The target is the large ribosomal subunit protein uL23 from the Patescibacteria group of bacteria. The site is a surface of strands and their connecting loops, where nonpolar valine, leucine and isoleucine side chains lie among positively charged lysines and arginines. The binder is a helical minibinder of 94 residues that meets this surface with its first and third helices.

Target sequence: MTTLILKKPHLSEKATFLKEKNNAYVFVVDKTANKKTVAQEIKRLYKVEVSDVRIVNLPKKPKNLGKTRGFSAGFKKAIVYIKTGQAINIV

Starting binder sequence: SPDEEEFERLYDLYKDEFDPRWVDLIYKVNEGGYSPAEKREIRREIYELERESDEMKRRLRALNYDSDAVQQFIDNLDTVDEILEDLLERLANQ

The two are predicted to dock like this:
Amino acid sequence: MTTLILKKPHLSEKATFLKEKNNAYVFVVDKTANKKTVAQEIKRLYKVEVSDVRIVNLPKKPKNLGKTRGFSAGFKKAIVYIKTGQAINIV
Amino acid sequence: SPDEEEFERLYDLYKDEFDPRWVDLIYKVNEGGYSPAEKREIRREIYELERESDEMKRRLRALNYDSDAVQQFIDNLDTVDEILEDLLERLANQ
Repeated sequence: MTTLILKKPHLSEKATFLKEKNNAYVFVVDKTANKKTVAQEIKRLYKVEVSDVRIVNLPKKPKNLGKTRGFSAGFKKAIVYIKTGQAINIV
Repeated sequence: SPDEEEFERLYDLYKDEFDPRWVDLIYKVNEGGYSPAEKREIRREIYELERESDEMKRRLRALNYDSDAVQQFIDNLDTVDEILEDLLERLANQ
């Protein structure tokens, strides 16, 4: 199951800047997420074309290692780049 | 151990200080509309993060500690370095 939490979307009428460069959006995602599943979920939820996804995944290895739901702490993030001229609208 | 303690310090530094800064930069660059002086300031912050990433990788490589955990941390920093380079390119194209 992929859980997407939009961290800080910016919705803007600055179309000129959108046309010059793809905007990037950061999502906290489930540890099982990968580039393909994130892209598919973003396309489904927001009806945008995804040009690239980068995954940042810092494994949890503190000395007080127990089981934990460290995933809610944002250890896996997806940086989603969308097609020039499109934006994600969170309403 | 001293190596485990250093790993934990690096982990905390990353999570508490480094991580929020590169995420905030993504949204800052998304905003656009910056003057040349503002762009220079944003570039300086990006270069500072790149230097911090390099220093953390150097400290990680010096550890005699769980090699898988160390390598995963380095791989994560390499990915963030790529994101920072993408931000520089996006900023230059504004």

Nothing here is measured: the structures are predictions, and each reported effect rests on a computed assessment of the predicted interface. Every candidate is made from, and compared with, the working design, meaning the best design up to that point.

Q: What happens with W22F, which replaces a tryptophan in the binder's first helix with phenylalanine?

A: The modelled interaction stays about the same, and the starting sequence remains the working design. Trp22 rests against the target's Val56, Lys77 and Ile79, whereas the smaller Phe22 makes no lasting contact with the target. Losing that packing might be expected to cost something, and the contacts do not explain why it does not. A residue can evidently sit in the interface without the prediction depending much on it.

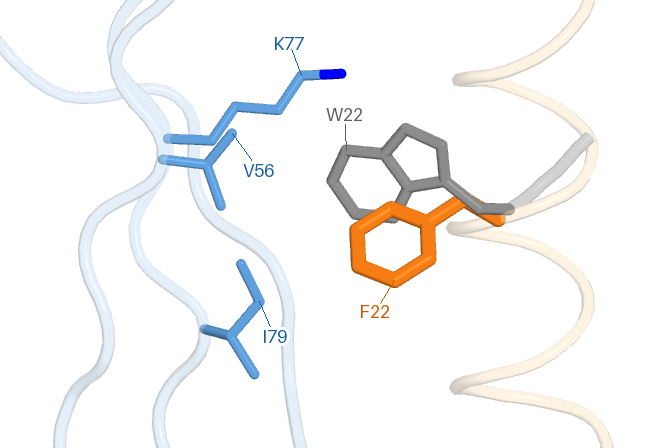
W22F is shown with the old side chain in gray, the new one in orange, and the target's Val56, Lys77 and Ile79 in blue. In every panel, a dashed line is a polar contact in that particular model; the text follows the consensus of the predictions, so the two can differ.

Q: What does Y11W, tyrosine to tryptophan in the first helix, do?

A: It makes the modelled interaction stronger, so this candidate becomes the working design. Tyr11 lies against the target's Leu58 and Lys60. Trp11 keeps the Leu58 contact, meets Lys61 in place of Lys60, and forms a hydrogen bond to the backbone of the target's Pro59. Tryptophan combines a broad nonpolar face with a ring NH that can donate to a backbone carbonyl, which probably suits this stretch of the target. Elsewhere, the binder's Glu8 gains contact with the target's Lys61, and the binder's Tyr27 with the target's Pro9.

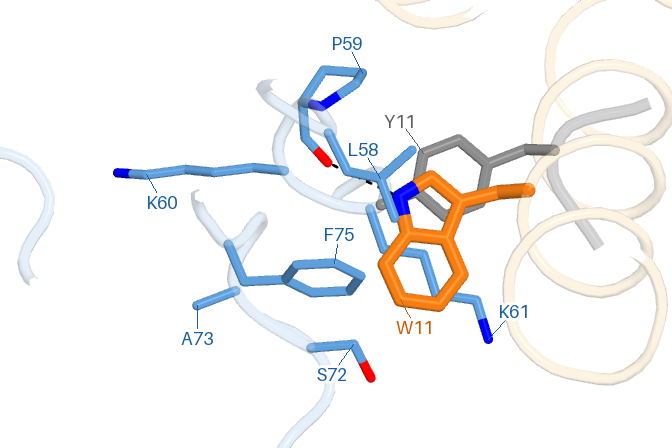
Y11W is shown with target residues including Leu58, Pro59, Lys60 and Lys61.

Q: How does the design respond to I83V, isoleucine to valine in the third helix?

A: The modelled interaction gets stronger, and the working design now carries Y11W/I83V. Both side chains touch the target's Ile79, so the nonpolar contact survives the removal of one carbon. Farther away, the binder's Glu8 loses its contact with the target's Lys61. The smaller valine may let the helix settle more comfortably, but the contacts themselves show no clear reason for the gain.

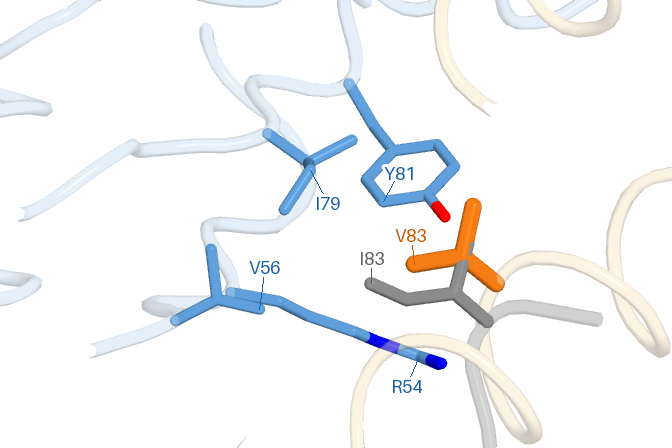
I83V appears beside the target's Arg54, Val56, Ile79 and Tyr81.

Q: What follows from D19W, which puts tryptophan in place of an aspartate in the first helix?

A: The modelled interaction becomes much weaker, and Asp19 is kept. The aspartate forms a salt bridge with the target's Lys77. Trp19 instead presses against the target's Val26, Val56, Phe75 and Lys77, and the binder shifts its position. The binder's Trp22, Gln72 and Val83 lose their respective contacts with the target's Val56, Asn57 and Ile79. The likely cause is a lost charge pair combined with too much bulk: a large side chain can make new local contacts while unsettling the fit of both helices.

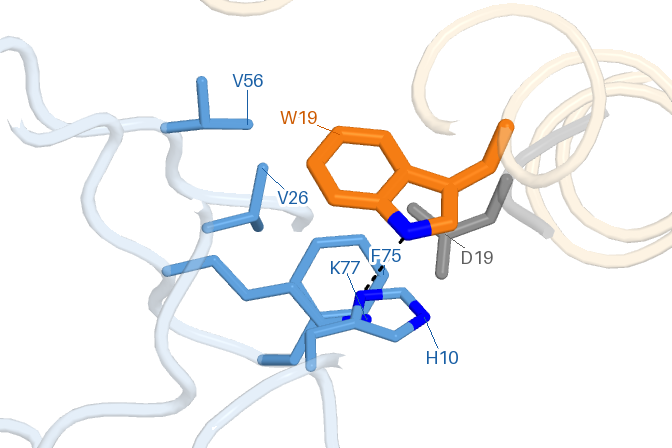
D19W is drawn with the target's His10, Val26, Val56, Phe75 and Lys77.

Q: What about I26Q, isoleucine to glutamine farther along the first helix?

A: This candidate has a far weaker modelled interaction and is set aside. Ile26 nestles against the target's Ala24 and Ile79, while Gln26 only grazes those residues and the nearby Val26. These target side chains are all nonpolar and offer no hydrogen-bond partner to an amide. Glutamine therefore probably gives up close hydrophobic packing and gets little in return.

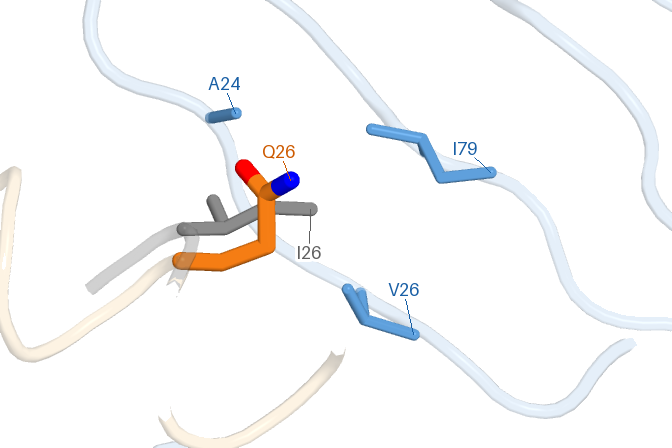
I26Q is shown with the target's Ala24, Val26 and Ile79.

Q: What is the effect of E8A, glutamate to alanine early in the first helix?

A: The modelled interaction grows stronger, making Y11W/I83V/E8A the working design. Glu8 touches the target's Pro62, whereas Ala8 sits against the target's Lys61. The glutamate has no salt bridge to lose, despite the lysines nearby. Alanine is compact and favors helix formation, so it may allow a closer approach or steady the helix near the binder's Trp11.

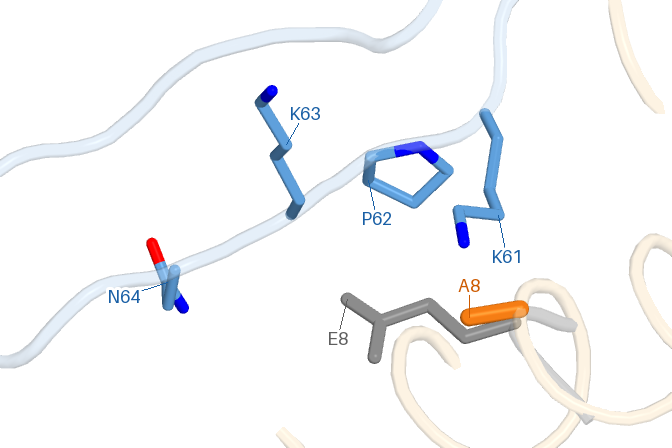
E8A is pictured alongside the target's Lys61, Pro62, Lys63 and Asn64.

Q: How does E4M, glutamate to methionine near the start of the first helix, fare?

A: There is little change in the modelled interaction, and the mutation is not carried forward. Glu4 touches the target's Pro62 and forms a salt bridge with its Arg69. The uncharged Met4 keeps only the proline contact. This suggests that the salt bridge adds little, as is common for charge pairs exposed to water, or that methionine's nonpolar contact makes up for it.

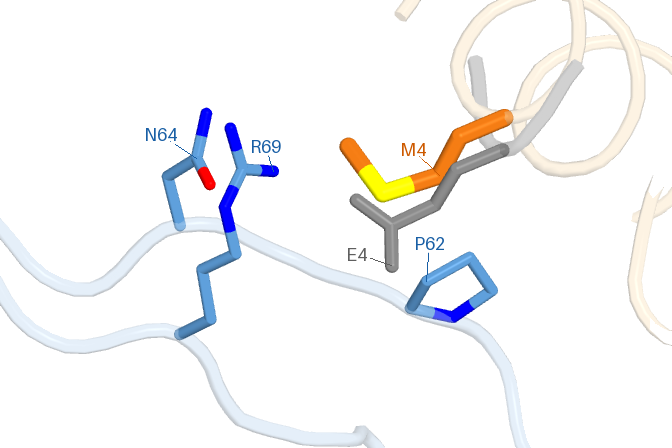
E4M is shown near the target's Pro62, Asn64 and Arg69.

Q: What comes of A69D, alanine to aspartate in the third helix?

A: The modelled interaction holds roughly steady, so the working design keeps Ala69. Alanine only brushes the target's Pro59. Asp69 makes fuller contact with that proline and adds a salt bridge to the target's Lys60. The pairing looks favorable, but the cost of stripping water from charged groups may cancel its benefit.

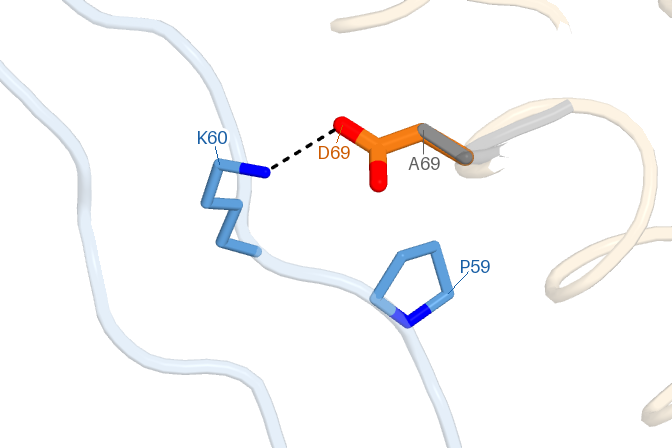
A69D appears with the target's Pro59 and Lys60.

Q: What happens with K15V, lysine to valine in the first helix?

A: The modelled interaction is essentially unchanged, and Lys15 stays. The long lysine side chain lies against the target's Phe75, while the shorter valine scarcely reaches Phe75 or Leu58. The binder's Asp86 also stops packing against the target's Tyr81. Neither lost contact appears to be a main support of the interface.

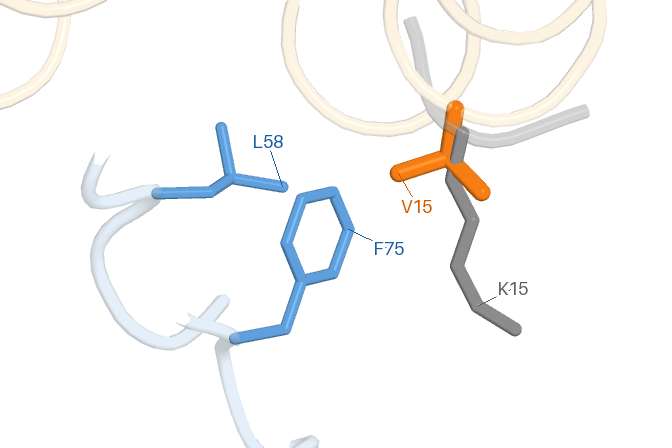
K15V is drawn beside the target's Leu58 and Phe75.

Q: What does D24N, aspartate to asparagine in the first helix, do?

A: It leaves the modelled interaction about where it is, and the working design stands. Neither Asp24 nor Asn24 keeps a consistent contact with the target, which probably explains why removing the negative charge matters so little. The packing between the binder's Asp86 and the target's Tyr81 again disappears without evident cost.

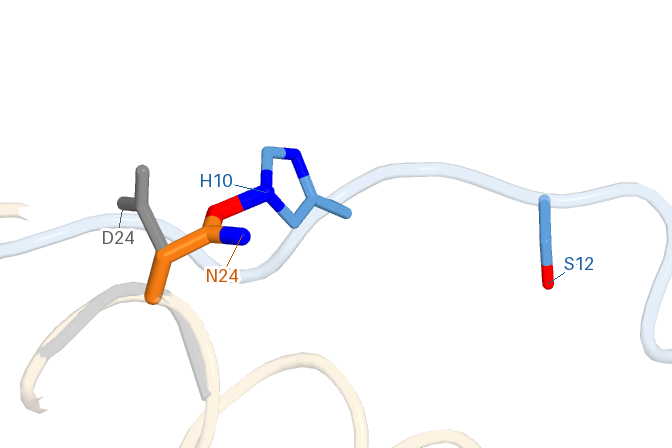
D24N is shown with the target's His10 and Ser12.

Q: How does the design respond to W11Y, which restores the starting tyrosine in the first helix?

A: The modelled interaction gets much weaker, so Trp11 is retained. Tyr11 lies along the target's Leu58, Pro59, Lys60 and Lys61, but it lacks tryptophan's hydrogen bond to the Pro59 backbone. The binder's Ala8, Trp22 and Gln72 also lose their respective contacts with the target's Lys61, Val56 and Asn57, although the binder's Ile26 gains contact with the target's Ile79. Tryptophan is thus preferred both with and without I83V/E8A. Its shape and hydrogen bond plausibly hold the binder in a position that supports other contacts.

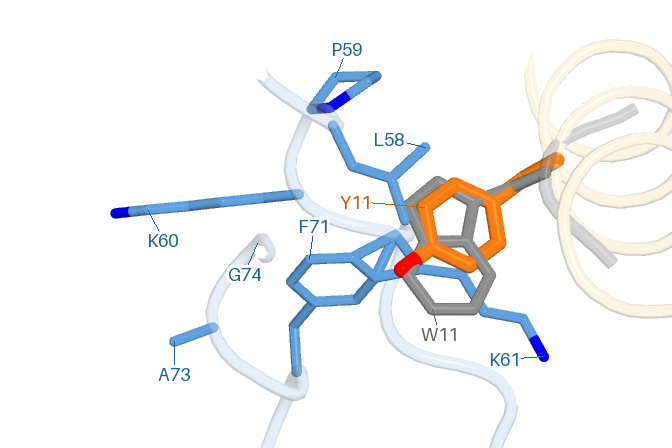
W11Y is pictured with target residues including Leu58, Pro59, Lys60 and Lys61.

Q: What is the effect of N76W, asparagine to tryptophan in the third helix?

A: A much weaker modelled interaction results, and the mutation is dropped. Asn76 fits against the target's Val56 and Asn57 and forms a hydrogen bond to the Asn57 backbone. Trp76 touches both residues and Leu58 as well, but the hydrogen bond is gone. As in the previous candidate, the binder's Ala8, Trp22 and Gln72 lose contacts. The small amide seems well matched to the exposed backbone of this strand, whereas a bulky ring probably disturbs the surrounding fit.

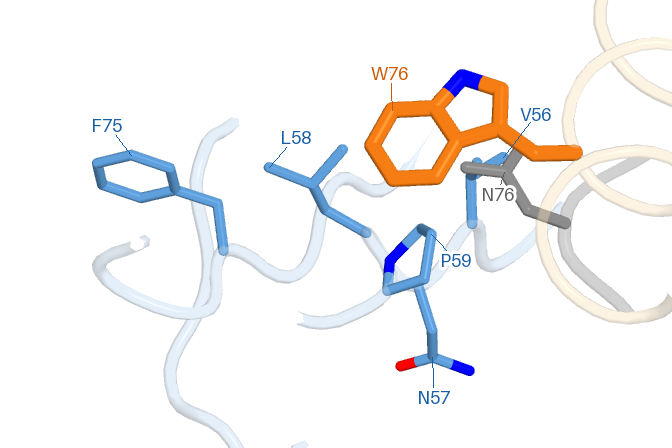
N76W is shown among the target's Val56, Asn57, Leu58, Pro59 and Phe75.

Q: What follows from E5R, which reverses a charge near the start of the first helix?

A: The modelled interaction is about as strong as before, and Glu5 remains. Neither the glutamate nor the arginine engages the target in any persistent way. With no direct partner, this position seems to tolerate either charge.

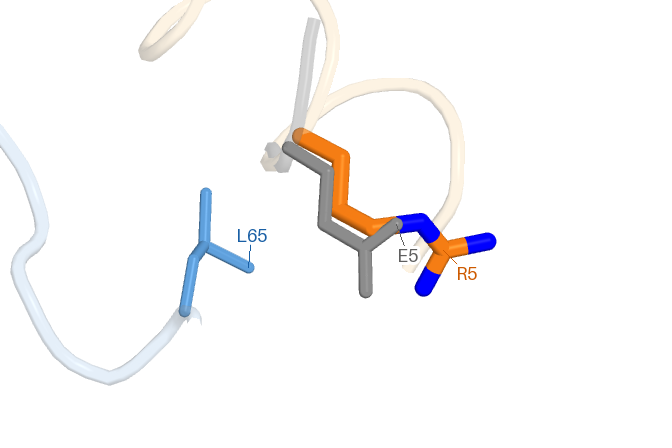
E5R is drawn with the target's Leu65.

Q: What about E4A, which shortens the binder's Glu4 to alanine?

A: The modelled interaction hardly moves, so the working design is unchanged. Ala4 loses glutamate's salt bridge to the target's Arg69 and keeps only a glancing contact with the target's Pro62. This helps to interpret E4M. Since alanine gives up most of the packing too, compensation by methionine is not needed to explain that result, and the position more likely just contributes little.

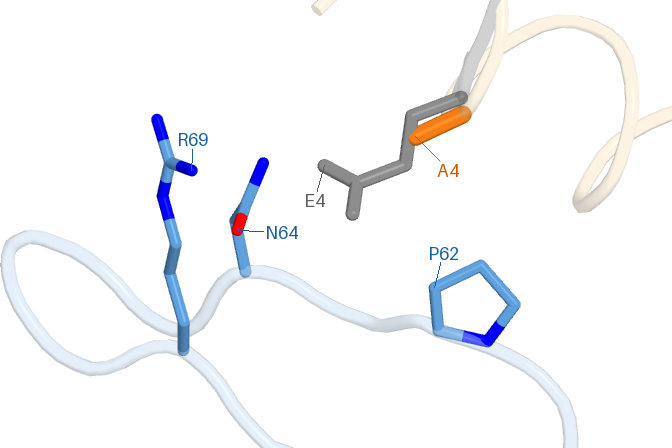
E4A appears near the target's Pro62, Asn64 and Arg69.

Q: And how does E4D, with aspartate at the same position, fare?

A: Again the modelled interaction is much the same, and Glu4 is kept. The shorter aspartate preserves the salt bridge with the target's Arg69 but gives up the contact with its Pro62. Keeping the packing, the charge pair or almost nothing at position 4 therefore gives similar predictions. Here, as with E4A, the binder's Asp86 also loses its packing against the target's Tyr81.

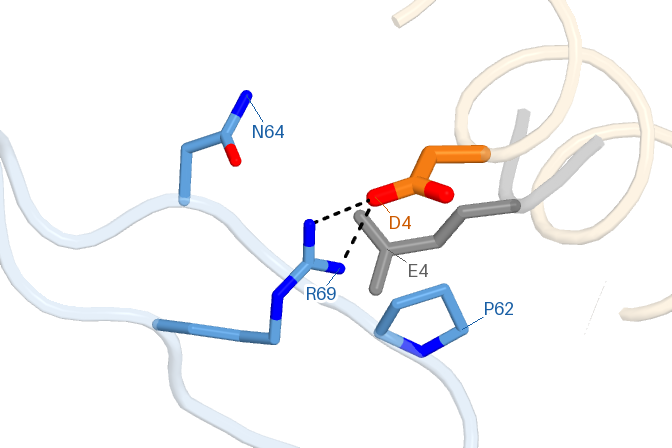
E4D is shown alongside the target's Pro62, Asn64 and Arg69.

Q: What comes of Y14M, tyrosine to methionine in the first helix?

A: The modelled interaction gets weaker, and Tyr14 stays. Both side chains contact the target's Leu58, so a change of partner does not explain the result. A flat, rigid ring may cover the leucine better than flexible methionine does. The binder's Asp86 loses its packing against the target's Tyr81, but that also happens in candidates with no appreciable change and is unlikely to be the cause.

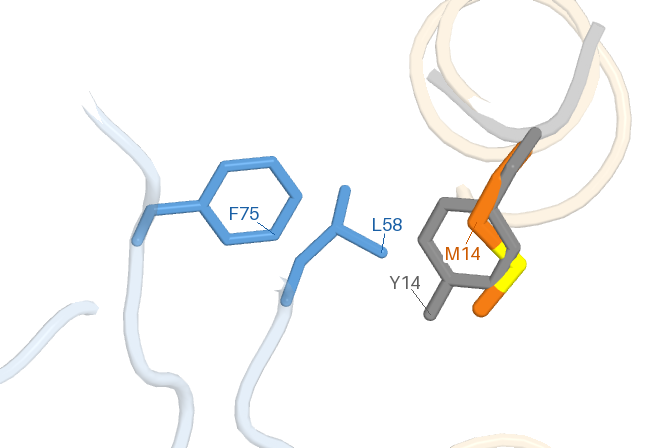
Y14M is pictured beside the target's Leu58 and Phe75.

Q: Which design is best overall?

A: It is the working design carrying E8A/Y11W/I83V. Its modelled interaction is much stronger than that of the starting design, and its interface is predicted with confidence, although whether it really binds is unknown.

Final binder sequence: SPDEEEFARLWDLYKDEFDPRWVDLIYKVNEGGYSPAEKREIRREIYELERESDEMKRRLRALNYDSDAVQQFIDNLDTVDEVLEDLLERLANQ

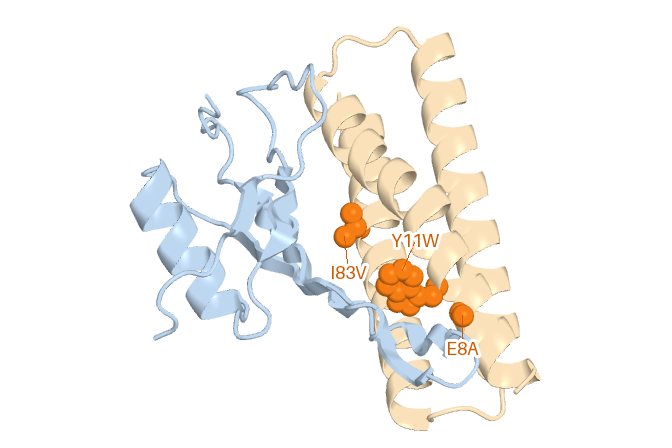
The whole final complex is shown with the target in pale blue, the binder in pale orange, and the side chains changed by E8A/Y11W/I83V as orange spheres.

Q: What does this target want from a binder?

A: The predictions favor nonpolar packing along the target's strands, together with hydrogen bonds to its backbone. On the binder, that means tryptophan at position 11 bonding to the target's Pro59, and asparagine at 76 bonding to the target's Asn57. They also favor tyrosine over methionine at 14 against the target's Leu58, a hydrophobic residue at 26 against its Ala24, and aspartate at 19 paired with its Lys77. Smaller side chains do better at 8 and 83, as alanine and valine respectively.

The binder's Tyr27, Asn30 and Arg90 add hydrogen bonds to the target's backbone, and its Glu82 and Asp86 pair with the target's Arg54, but no candidate mutates these residues. Binder positions 4, 5, 15, 22, 24 and 69 tolerate the mutations tried, and a salt bridge at 4 or 69 makes little difference. The predictions argue most strongly against bulky rings at 19 or 76, a polar side chain at 26, and tyrosine in place of tryptophan at 11.